The surface this binder covers has a helical face of aromatic, aliphatic and polar side chains, bordered by loops rich in glycine, arginine and glutamate. It belongs to a nucleotide-binding universal stress protein of the UspA family, from Propionibacteriales. The binder is an antibody Fv. All structures and binding effects described here are computed, and none is measured.

Target sequence: MRLAVWVTEGTWPATIDAARDLIGDDQAEVMLIHVLEAGRPPREGFGSLMGRGRVRRSEEQLHQWSEEAAQQMLDQAAERLGRPATVRLETGFPERIVTAVADEVDYLVIGRDGDRSRLGPHSLGKHTRFVVDHAPCRVLLIWPGDVPSSGSLPPPPPDR

Starting binder: VH: QVQLVQSGAEVKKPGASVKVSCKASGYTFNMYFINWVRQAPGQGLEWMGDIFPHAGKTQYDKKFQGRVTMTRDTSISTAYMELSRLRSDDTAVYYCARLRLTPDILTGMDVWGQGTTVTVSS VL: DIQMTQSPSFLSASVGDRVTITCRASQGIEKYLAWYQQKPEKAPKRLIYAASSLASGVPSRFSGSGSGTEFTLTISSLQPEDFATYYCQQIVFEPVTFGQGTKLEIK

The two are predicted to dock like this:
């Protein structure tokens, strides 16, 4: 069994626990992946401001700190998993990178990262919804905390 | 879900110190800067400094350098701001606010604590 | 320090009006400017970041524009809940600085 866990802030303890439960005593190749989201091209960030005054922090320093913090989260996730795993830290577009990882595995474990107060499609963030819709593998989709009551279910869409 | 919850209001005398706490929940504490911003009665917003919880690195506005100390306890996802040698013009509401760490996405301060009123009076 | 100057400092308007608030930076900050709304006794709320990007959950009647040193916040059709104080902010240069604020009052 080849399994990837998409490690994200606020969800990863639950997705790691779900991955461990899915594997049980079986043999598995596990990958833990986190994606540092790239917004604009890095060279356009603070680079054009050089020589205009005291920039609070260099672009390189912020990138390094982001990588260090993300790696610490991945290390904590690996420790919680309690079995060998490949750890991947990527920088780029989350929906593209995670969808590509999904092509390499049998299962992808994802946490709901949107509005978790009620049932419905808003429980998924924009990038997460894209991955759920396009992943070329089996997807295990997890509520990271308490599941909202069935009373929060939105009305069905009108027939048309 | 994501929230910053601050400690309660404080009344202090001039010359004392105050330490305000900011407890984070619903996200990975180590991946966001915590900024401290104050607002005196009827006044605008004034940035005091920030801390990056993973590294514990701080940056302070020179106006507060030597009087302010920003710390954190990563085991309880809590940031602290201590201001010493208080004077009456330190009377303000003190906010903590998180800031994304990614340099190519400068999004401003997206989540704020509820504020902590500090009153300095003789 | 980069001074952020807002104009006007006070603005009186009616529900349904189009409102424009400007912010000037004392030196170029490209598009790295944020706008906040603050209601009495409440923490600020982010409206706009990167000069023109709308924050999640903010109504589409809010928009931002500008680059370099001149920036504008626009409310296309003022609603009763929009009466508040608005702040601009730069976070690129040391120290972080806010505009002095614009108080928007009901006419």
């Amino acid at each position: 069994m080849r399994l990837a866990v998409w490690v994200t802030e606020g969800t990863w303890p639950a997705t790691i626990d779900a991955a461990r439960d899915l594997i049980g005593d079986d043999q598995a190749e596990v990958m833990l992946i986190h994606v540092l989201e790239a917004g604009r091209p890095p060279r356009e960030g603070f680079g054009s401001l050089m020589g205009r005054g005291r920039v609070r922090r260099s672009e390189e320093q912020l990138h390094q700190w982001s990588e260090e913090a993300a790696q610490q989260m991945l290390d904590q996730a690996a420790e919680r998993l309690g079995r060998p795993a490949t750890v991947r830290l990527e920088t780029g577009f989350p929906e593209r990178i995670v969808t590509a990882v999904a092509d390499e595995v049998d299962y992808l474990v994802i946490g709901r990262d949107g509005d978790r107060s009620r049932l419905g499609p808003h429980s998924l963030g924009k990038h997460t919804r894209f991955v759920v819709d396009h992943a070329p593998c089996r997807v295990l989709l997890i509520w990271p905390g308490d599941v909202p009551s069935s009373g929060s279910l939105p009305p069905p869409p009108p027939d048309r | 879900q994501v929230q910053l919850v601050q400690s309660g209001a404080e009344v202090k005398k001039p010359g004392a110190s105050v330490k305000v706490s900011c407890k984070a929940s619903g996200y990975t504490f180590n991946m966001y800067f915590i900024n401290w911003v104050r607002q005196a009665p009827g006044q605008g917003l004034e940035w005091m400094g920030d801390i990056f919880p993973h590294a514990g690195k701080t940056q302070y506005d020179k106006k507060f350098q030597g009087r302010v100390t920003m710390t954190r306890d990563t085991s309880i996802s809590t940031a602290y701001m201590e201001l010493s040698r208080l004077r009456s013009d330190d009377t303000a509401v003190y906010y903590c606010a998180r800031l994304r760490l990614t340099p190519d996405i400068l999004t401003g301060m997206d989540v704020w604590g509820q504020g902590t009123t500090v009153t300095v009076s003789s | 320090d980069i001074q952020m100057t807002q104009s006007p400092s006070f603005l009186s308007a009616s529900v349904g009006d189009r409102v424009t608030i400007t912010c000037r930076a004392s030196q170029g900050i490209e598009k790295y400017l944020a706008w906040y709304q603050q209601k009495p006794e409440k923490a600020p709320k982010r409206l706009i970041y990167a000069a023109s990007s709308l924050a999640s959950g903010v109504p589409s009647r809010f928009s931002g524009s500008g680059s370099g040193t001149e920036f504008t916040l626009t409310i296309s059709s003022l609603q009763p809940e929009d009466f508040a104080t608005y702040y601009c902010q730069q976070i690129v240069f040391e120290p972080v600085t806010f505009g002095q604020g614009t108080k928007l009052e009901i006419k």

Numbering is sequential along each chain and follows no antibody scheme. Binder residues are marked VH or VL, and unmarked numbered residues belong to the target. Each mutant is built on and compared with the reference, the best design so far. A substitution is carried forward only if it improves on that reference.

## Mutant 1

Q: If we introduce VL p.Phe93Asp, should we expect the binder to improve?

A: No, expect a decline. This CDR-L3 phenylalanine lies against Leu49 and the stretch from Arg52 to Val55. The mutant cannot be placed reliably, so its contacts are unknown, but losing the ring may be costly in this setting.

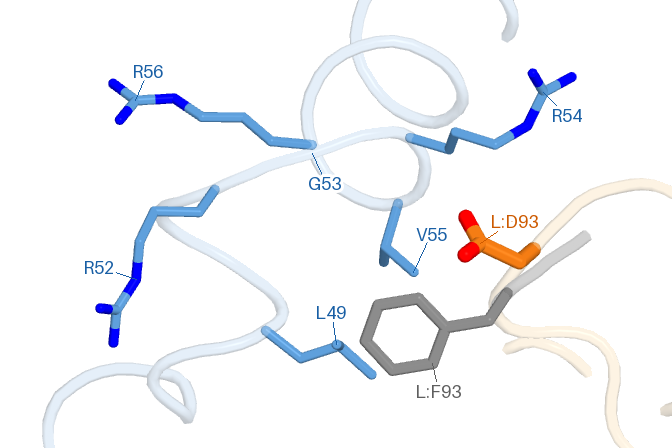
VL p.Phe93Asp beside Leu49 and Arg52 through Arg56, with the old side chain gray, the new one orange and target residues blue. These views use one predicted model apiece and draw its polar contacts as dashes; a bond that most other predictions lack is treated as absent in the text.

## Mutant 2

Q: Does VH p.Asp104Glu reduce the binder's predicted affinity for the target?

A: No, predicted affinity seems steady. The CDR-H3 aspartate only grazes Ala38, Gly39 and Arg40, while the longer glutamate approaches the like charge of Glu37. VH Gln59 loses a hydrogen bond to Arg56 and VL Phe93 leaves Arg54, at no evident cost.

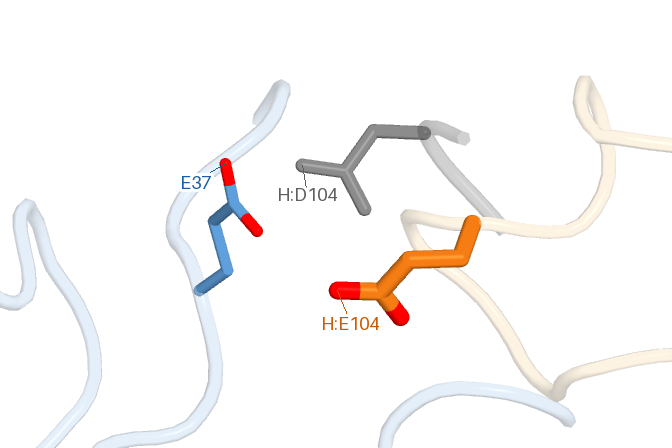
VH p.Asp104Glu near Glu37, with the old binder laid onto the new pose.

## Mutant 3

Q: Is VL p.Glu94Tyr predicted to be deleterious to binding?

A: Yes, it is predicted to be deleterious. This CDR-L3 glutamate rests against Arg56 and shares a backbone hydrogen bond with Arg54. The mutant's placement is uncertain, but a bulky, neutral ring plausibly suits this arginine-rich loop less than an acid does.

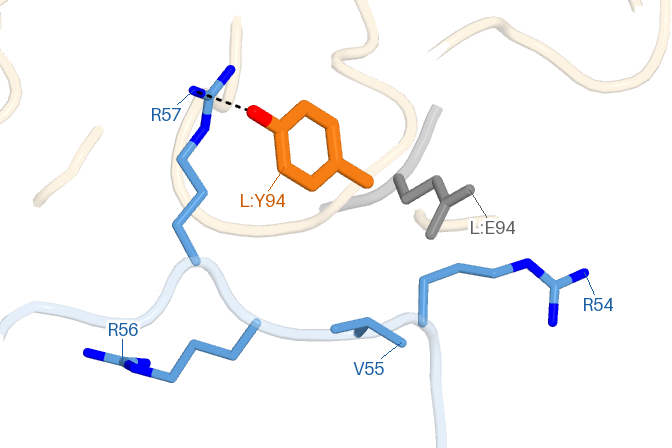
VL p.Glu94Tyr beside Arg54, Val55, Arg56 and Arg57.

## Mutant 4

Q: Following VL p.Glu94Lys, how does predicted binding compare with the reference?

A: The mutant is expected to bind worse. Again no dependable structure emerges. Lysine reverses the charge beside Arg54 and Arg56, and together with the tyrosine result this suggests that the negative charge matters.

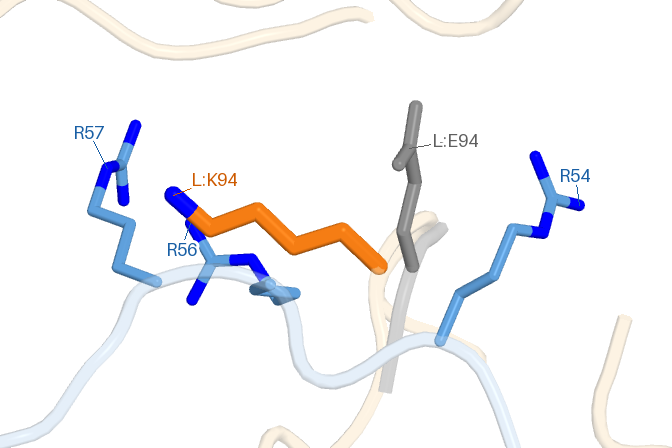
VL p.Glu94Lys laid onto the earlier design's pose, near Arg54, Arg56 and Arg57.

## Mutant 5

Q: If we introduce VL p.Val92Ile, should we expect an improvement?

A: No, expect no meaningful change. In CDR-L3, isoleucine keeps valine's contact with Leu49 and its backbone hydrogen bond to Arg56, and also reaches Phe46 and Val55. Elsewhere, VH Tyr32 gains a hydrogen bond to Glu9 and VL Phe93 leaves Arg54. More hydrophobic contact here apparently adds little.

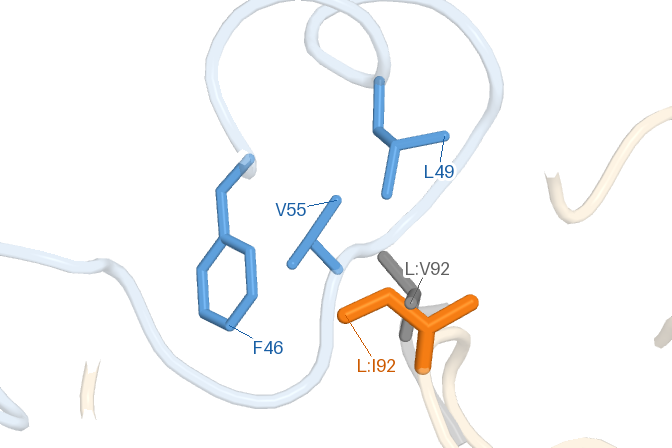
VL p.Val92Ile with Phe46, Leu49 and Val55.

## Mutant 6

Q: Does VL p.Tyr32Ile reduce predicted affinity?

A: No, it seems steady in the model. The CDR-L1 tyrosine hydrogen-bonds to the backbone of Glu44 and Gly45 and lies against Gly45 and Leu49. Isoleucine exchanges all this for contact with Phe46, so those hydrogen bonds appear dispensable.

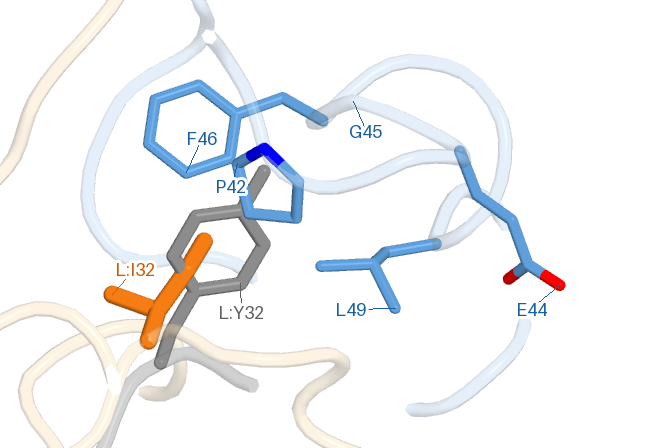
VL p.Tyr32Ile with Glu44, Gly45, Phe46 and Leu49.

## Mutant 7

Q: Is VH p.Pro103Met expected to be deleterious to binding?

A: No, it is predicted to be neutral. The CDR-H3 proline nestles among Phe46, Glu59, Leu62 and His63, whereas methionine retains only Glu59. The contacts do not explain why that loss is tolerated.

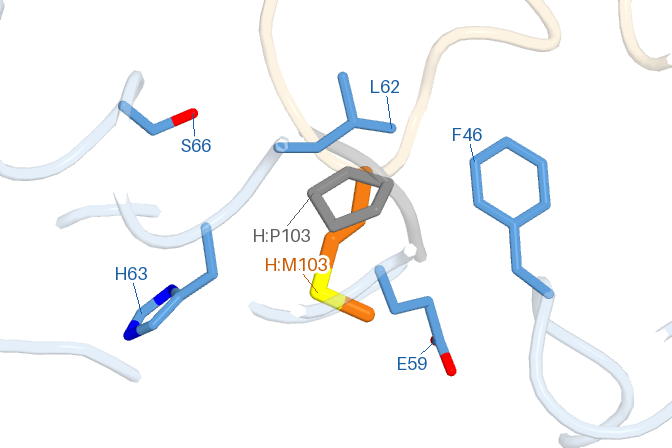
VH p.Pro103Met among Phe46, Glu59, Leu62 and His63.

## Mutant 8

Q: Following VH p.Thr102Asn, how does the binder compare with the reference?

A: It is predicted to bind far better and becomes the new reference. The CDR-H3 threonine hardly reaches Glu37 and Ser66. Asparagine forms a hydrogen bond to the Glu37 backbone, and neighbouring VH Leu101 gains contact with Leu62. The amide's longer reach probably anchors the loop to a backbone group that threonine leaves unused.

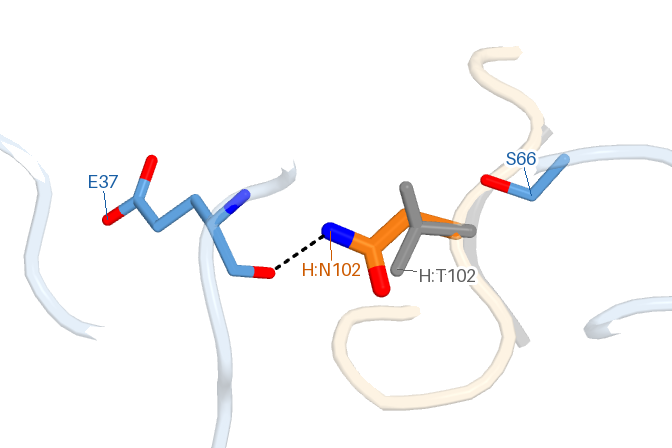
VH p.Thr102Asn with Glu37 and Ser66.

## Mutant 9

Q: If we introduce VH p.Asp104Glu into this reference, should we expect an improvement?

A: No, expect a decline. The aspartate now touches Gly39, hydrogen-bonds to His63 and sits near the like charge of Glu59. Glutamate keeps all of this and adds Ala38, so the contacts offer no clear cause. Its extra length, tolerated earlier, may fit less easily once this position lies closer to the target.

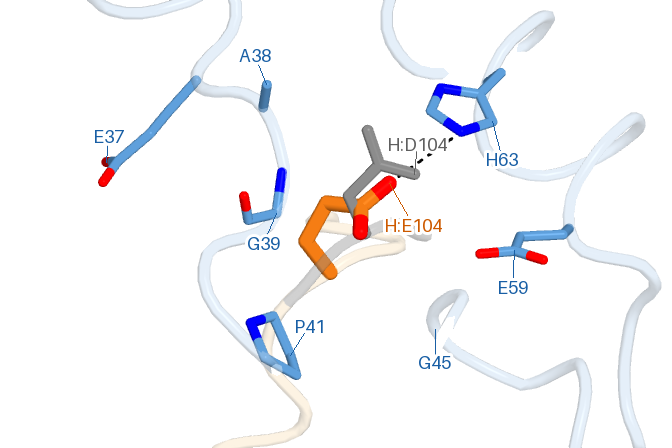
VH p.Asp104Glu with Ala38, Gly39, Glu59 and His63.

## Mutant 10

Q: Does VL p.Phe93Leu reduce predicted affinity?

A: No, computed affinity holds steady. Leucine keeps the contacts with Leu49 and Val55 but gives up Arg52 and Gly53. Meanwhile, VL Gln27 gains a hydrogen bond to the Gly53 backbone and VL Val92 meets Phe46. This reference does not seem to need the aromatic ring.

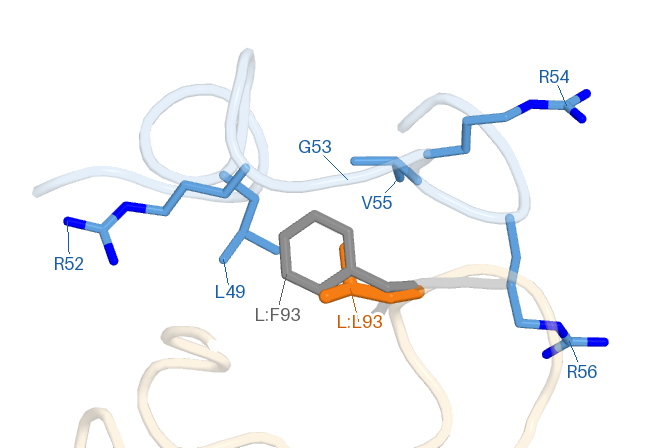
VL p.Phe93Leu beside Leu49, Arg52, Gly53 and Val55.

## Mutant 11

Q: Is VH p.Ala55Asn predicted to be deleterious to binding?

A: No, it is modelled as advantageous, and it joins VH Asn102 in the reference. The CDR-H2 alanine rests on Trp65, which asparagine only brushes. VH Phe52 gains contact with Ala69 and VL Glu30 with Glu44, while VL Gln27 loses its hydrogen bond to the Arg52 backbone. The local contacts do not explain the gain, which may be indirect.

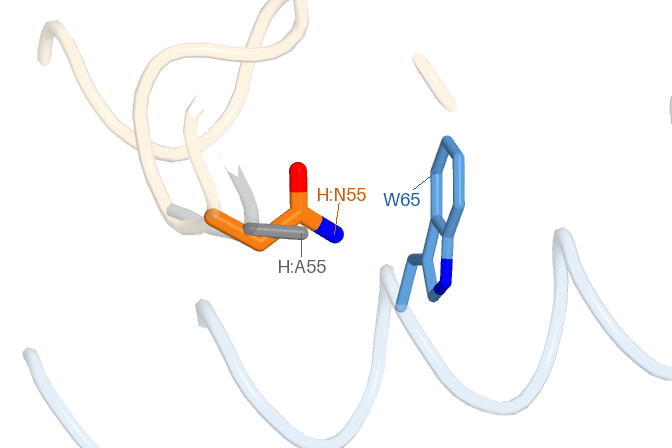
VH p.Ala55Asn beside Trp65.

## Mutant 12

Q: Following VL p.Phe93Asp on this background, how does the binder compare with the reference?

A: It is predicted to bind far better, and the substitution is carried forward. Phenylalanine lies against Leu49, Arg52, Arg54 and Val55, whereas aspartate has no lasting target contact. Across the interface, VH Thr28 gains hydrogen bonds to Trp12 and the Glu9 backbone. VH Tyr32 loses its hydrogen bond to Glu9, VH Phe33 leaves Leu62, and VH Gln59 no longer rests on Arg56.

The same substitution is unfavorable in the starting binder, which lacks the two new VH asparagines. With them present, releasing this target loop may let the Fv settle into a better position.

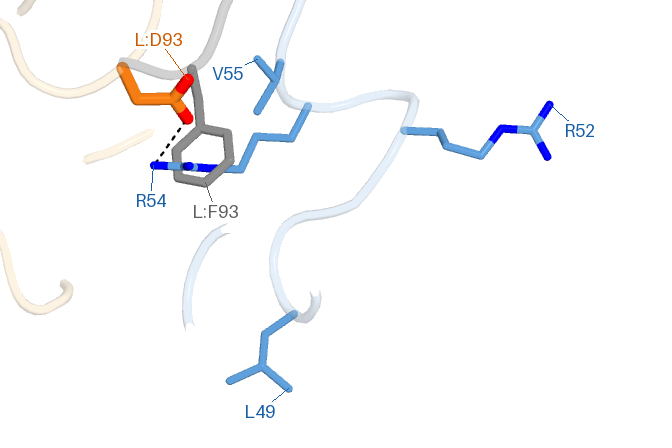
VL p.Phe93Asp with Leu49, Arg52, Arg54 and Val55.

## Mutant 13

Q: If we introduce VH p.Asn55Ser, should we expect the binder to improve?

A: No, expect a large decline. In this reference the asparagine sits against Trp65, and the serine mutant has no trustworthy placement. Since asparagine also outperforms alanine, its size or amide may support CDR-H2 in a way the smaller side chains cannot.

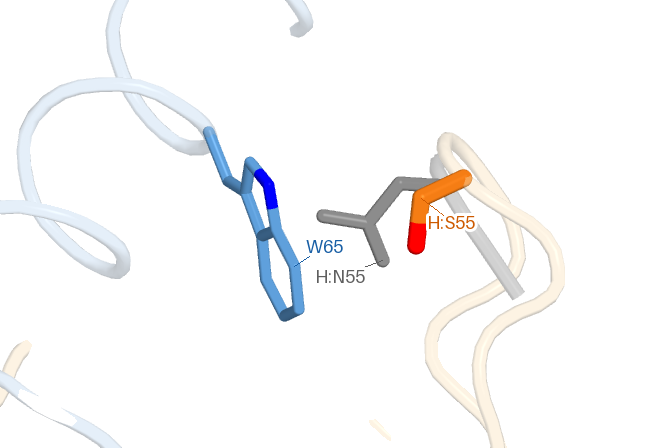
VH p.Asn55Ser beside Trp65.

## Mutant 14

Q: Does VH p.Gly26Asp reduce predicted affinity?

A: No, modelled affinity seems unchanged. Glycine and aspartate both merely skim Gly10, suggesting that this CDR-H1 position is peripheral. VL Glu94 loses contact with Arg56 without apparent penalty.

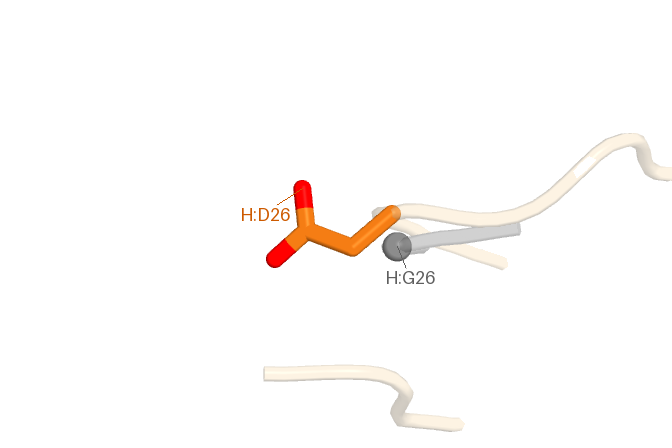
VH p.Gly26Asp, with no target residue close enough to be drawn.

## Mutant 15

Q: Is VH p.Ile105Thr expected to be deleterious to binding?

A: Yes, it is computed to be deleterious. The CDR-H3 isoleucine presses against Glu37 and Gly39, while the smaller, polar threonine scarcely reaches Gly39. The salt bridge from VH Arg100 to Glu37 also disappears, as does the contact of VL Glu94 with Arg56. Isoleucine's bulk probably helps seat the loop around Glu37.

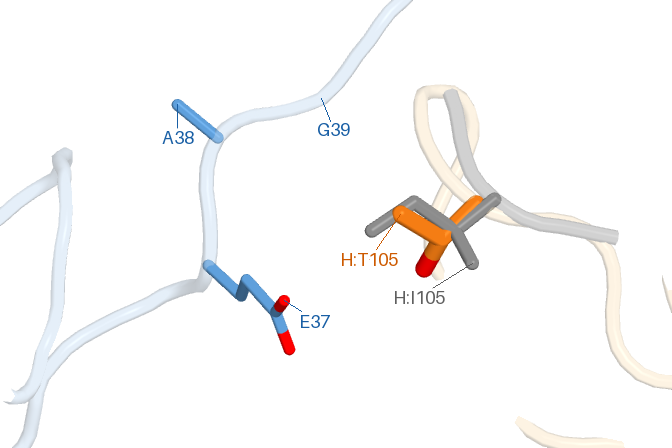
VH p.Ile105Thr with Glu37, Ala38 and Gly39.

## Mutant 16

Q: Following VL p.Tyr32Phe, how does the binder compare with the reference?

A: It is expected to bind comparably. Tyrosine now only grazes Arg40, and phenylalanine leans on Pro42. As with isoleucine earlier, losing the hydroxyl seems to matter little.

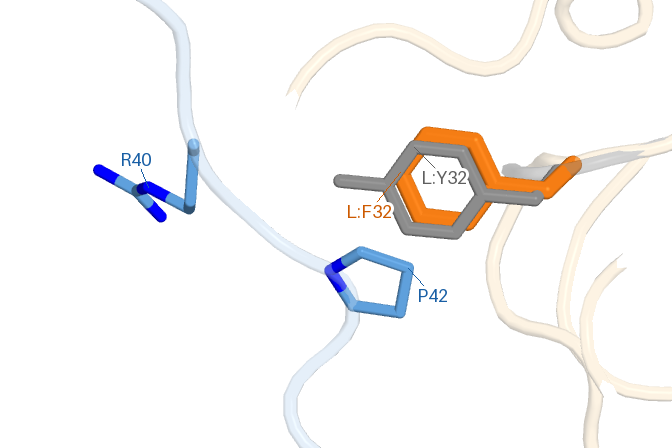
VL p.Tyr32Phe with Arg40 and Pro42.

## What the predictions favor

The best design is mutant 12, which carries VH p.Ala55Asn/p.Thr102Asn and VL p.Phe93Asp. It is predicted to bind far better than the starting binder.

Final sequence: VH: QVQLVQSGAEVKKPGASVKVSCKASGYTFNMYFINWVRQAPGQGLEWMGDIFPHNGKTQYDKKFQGRVTMTRDTSISTAYMELSRLRSDDTAVYYCARLRLNPDILTGMDVWGQGTTVTVSS VL: DIQMTQSPSFLSASVGDRVTITCRASQGIEKYLAWYQQKPEKAPKRLIYAASSLASGVPSRFSGSGSGTEFTLTISSLQPEDFATYYCQQIVDEPVTFGQGTKLEIK

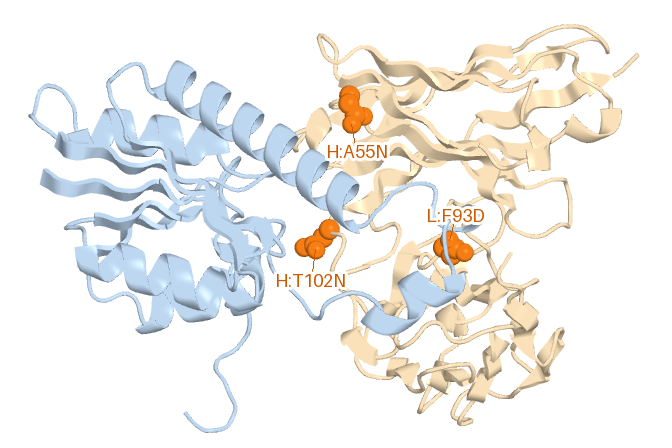
The final complex, with the target pale blue, the binder pale orange and side chains that differ from the start as orange spheres.

The predictions favor an interface carried mainly by VH. On the helical face, aromatic and aliphatic side chains at VH Met31, Phe33, Phe52 and Leu101 cover the target's Leu62, Trp65, Ala69 and Met73. Around them, VH Thr28 hydrogen-bonds to Glu9 and Trp12, VH Asn30 and VH His54 hydrogen-bond to Gln72, and VH Asp50 pairs with Arg57. These roles rest on the modelled structure alone, since no mutant alters those positions.

Near Glu37 and Gly39, the predictions favor an amide that reaches the target backbone at VH 102, the shorter acid at VH 104 and hydrophobic bulk at VH 105, alongside the salt bridge from VH Arg100. They also favor asparagine at VH 55 and glutamate at VL 94. Aspartate at VL 93 is favored with both VH asparagines in place, but not in the starting binder.

The substitutions tried at VH 26, VH 103, VL 32 and VL 92 make little predicted difference. The ones to avoid are serine at VH 55, glutamate at VH 104, threonine at VH 105, and tyrosine or lysine at VL 94, beside the target's arginines.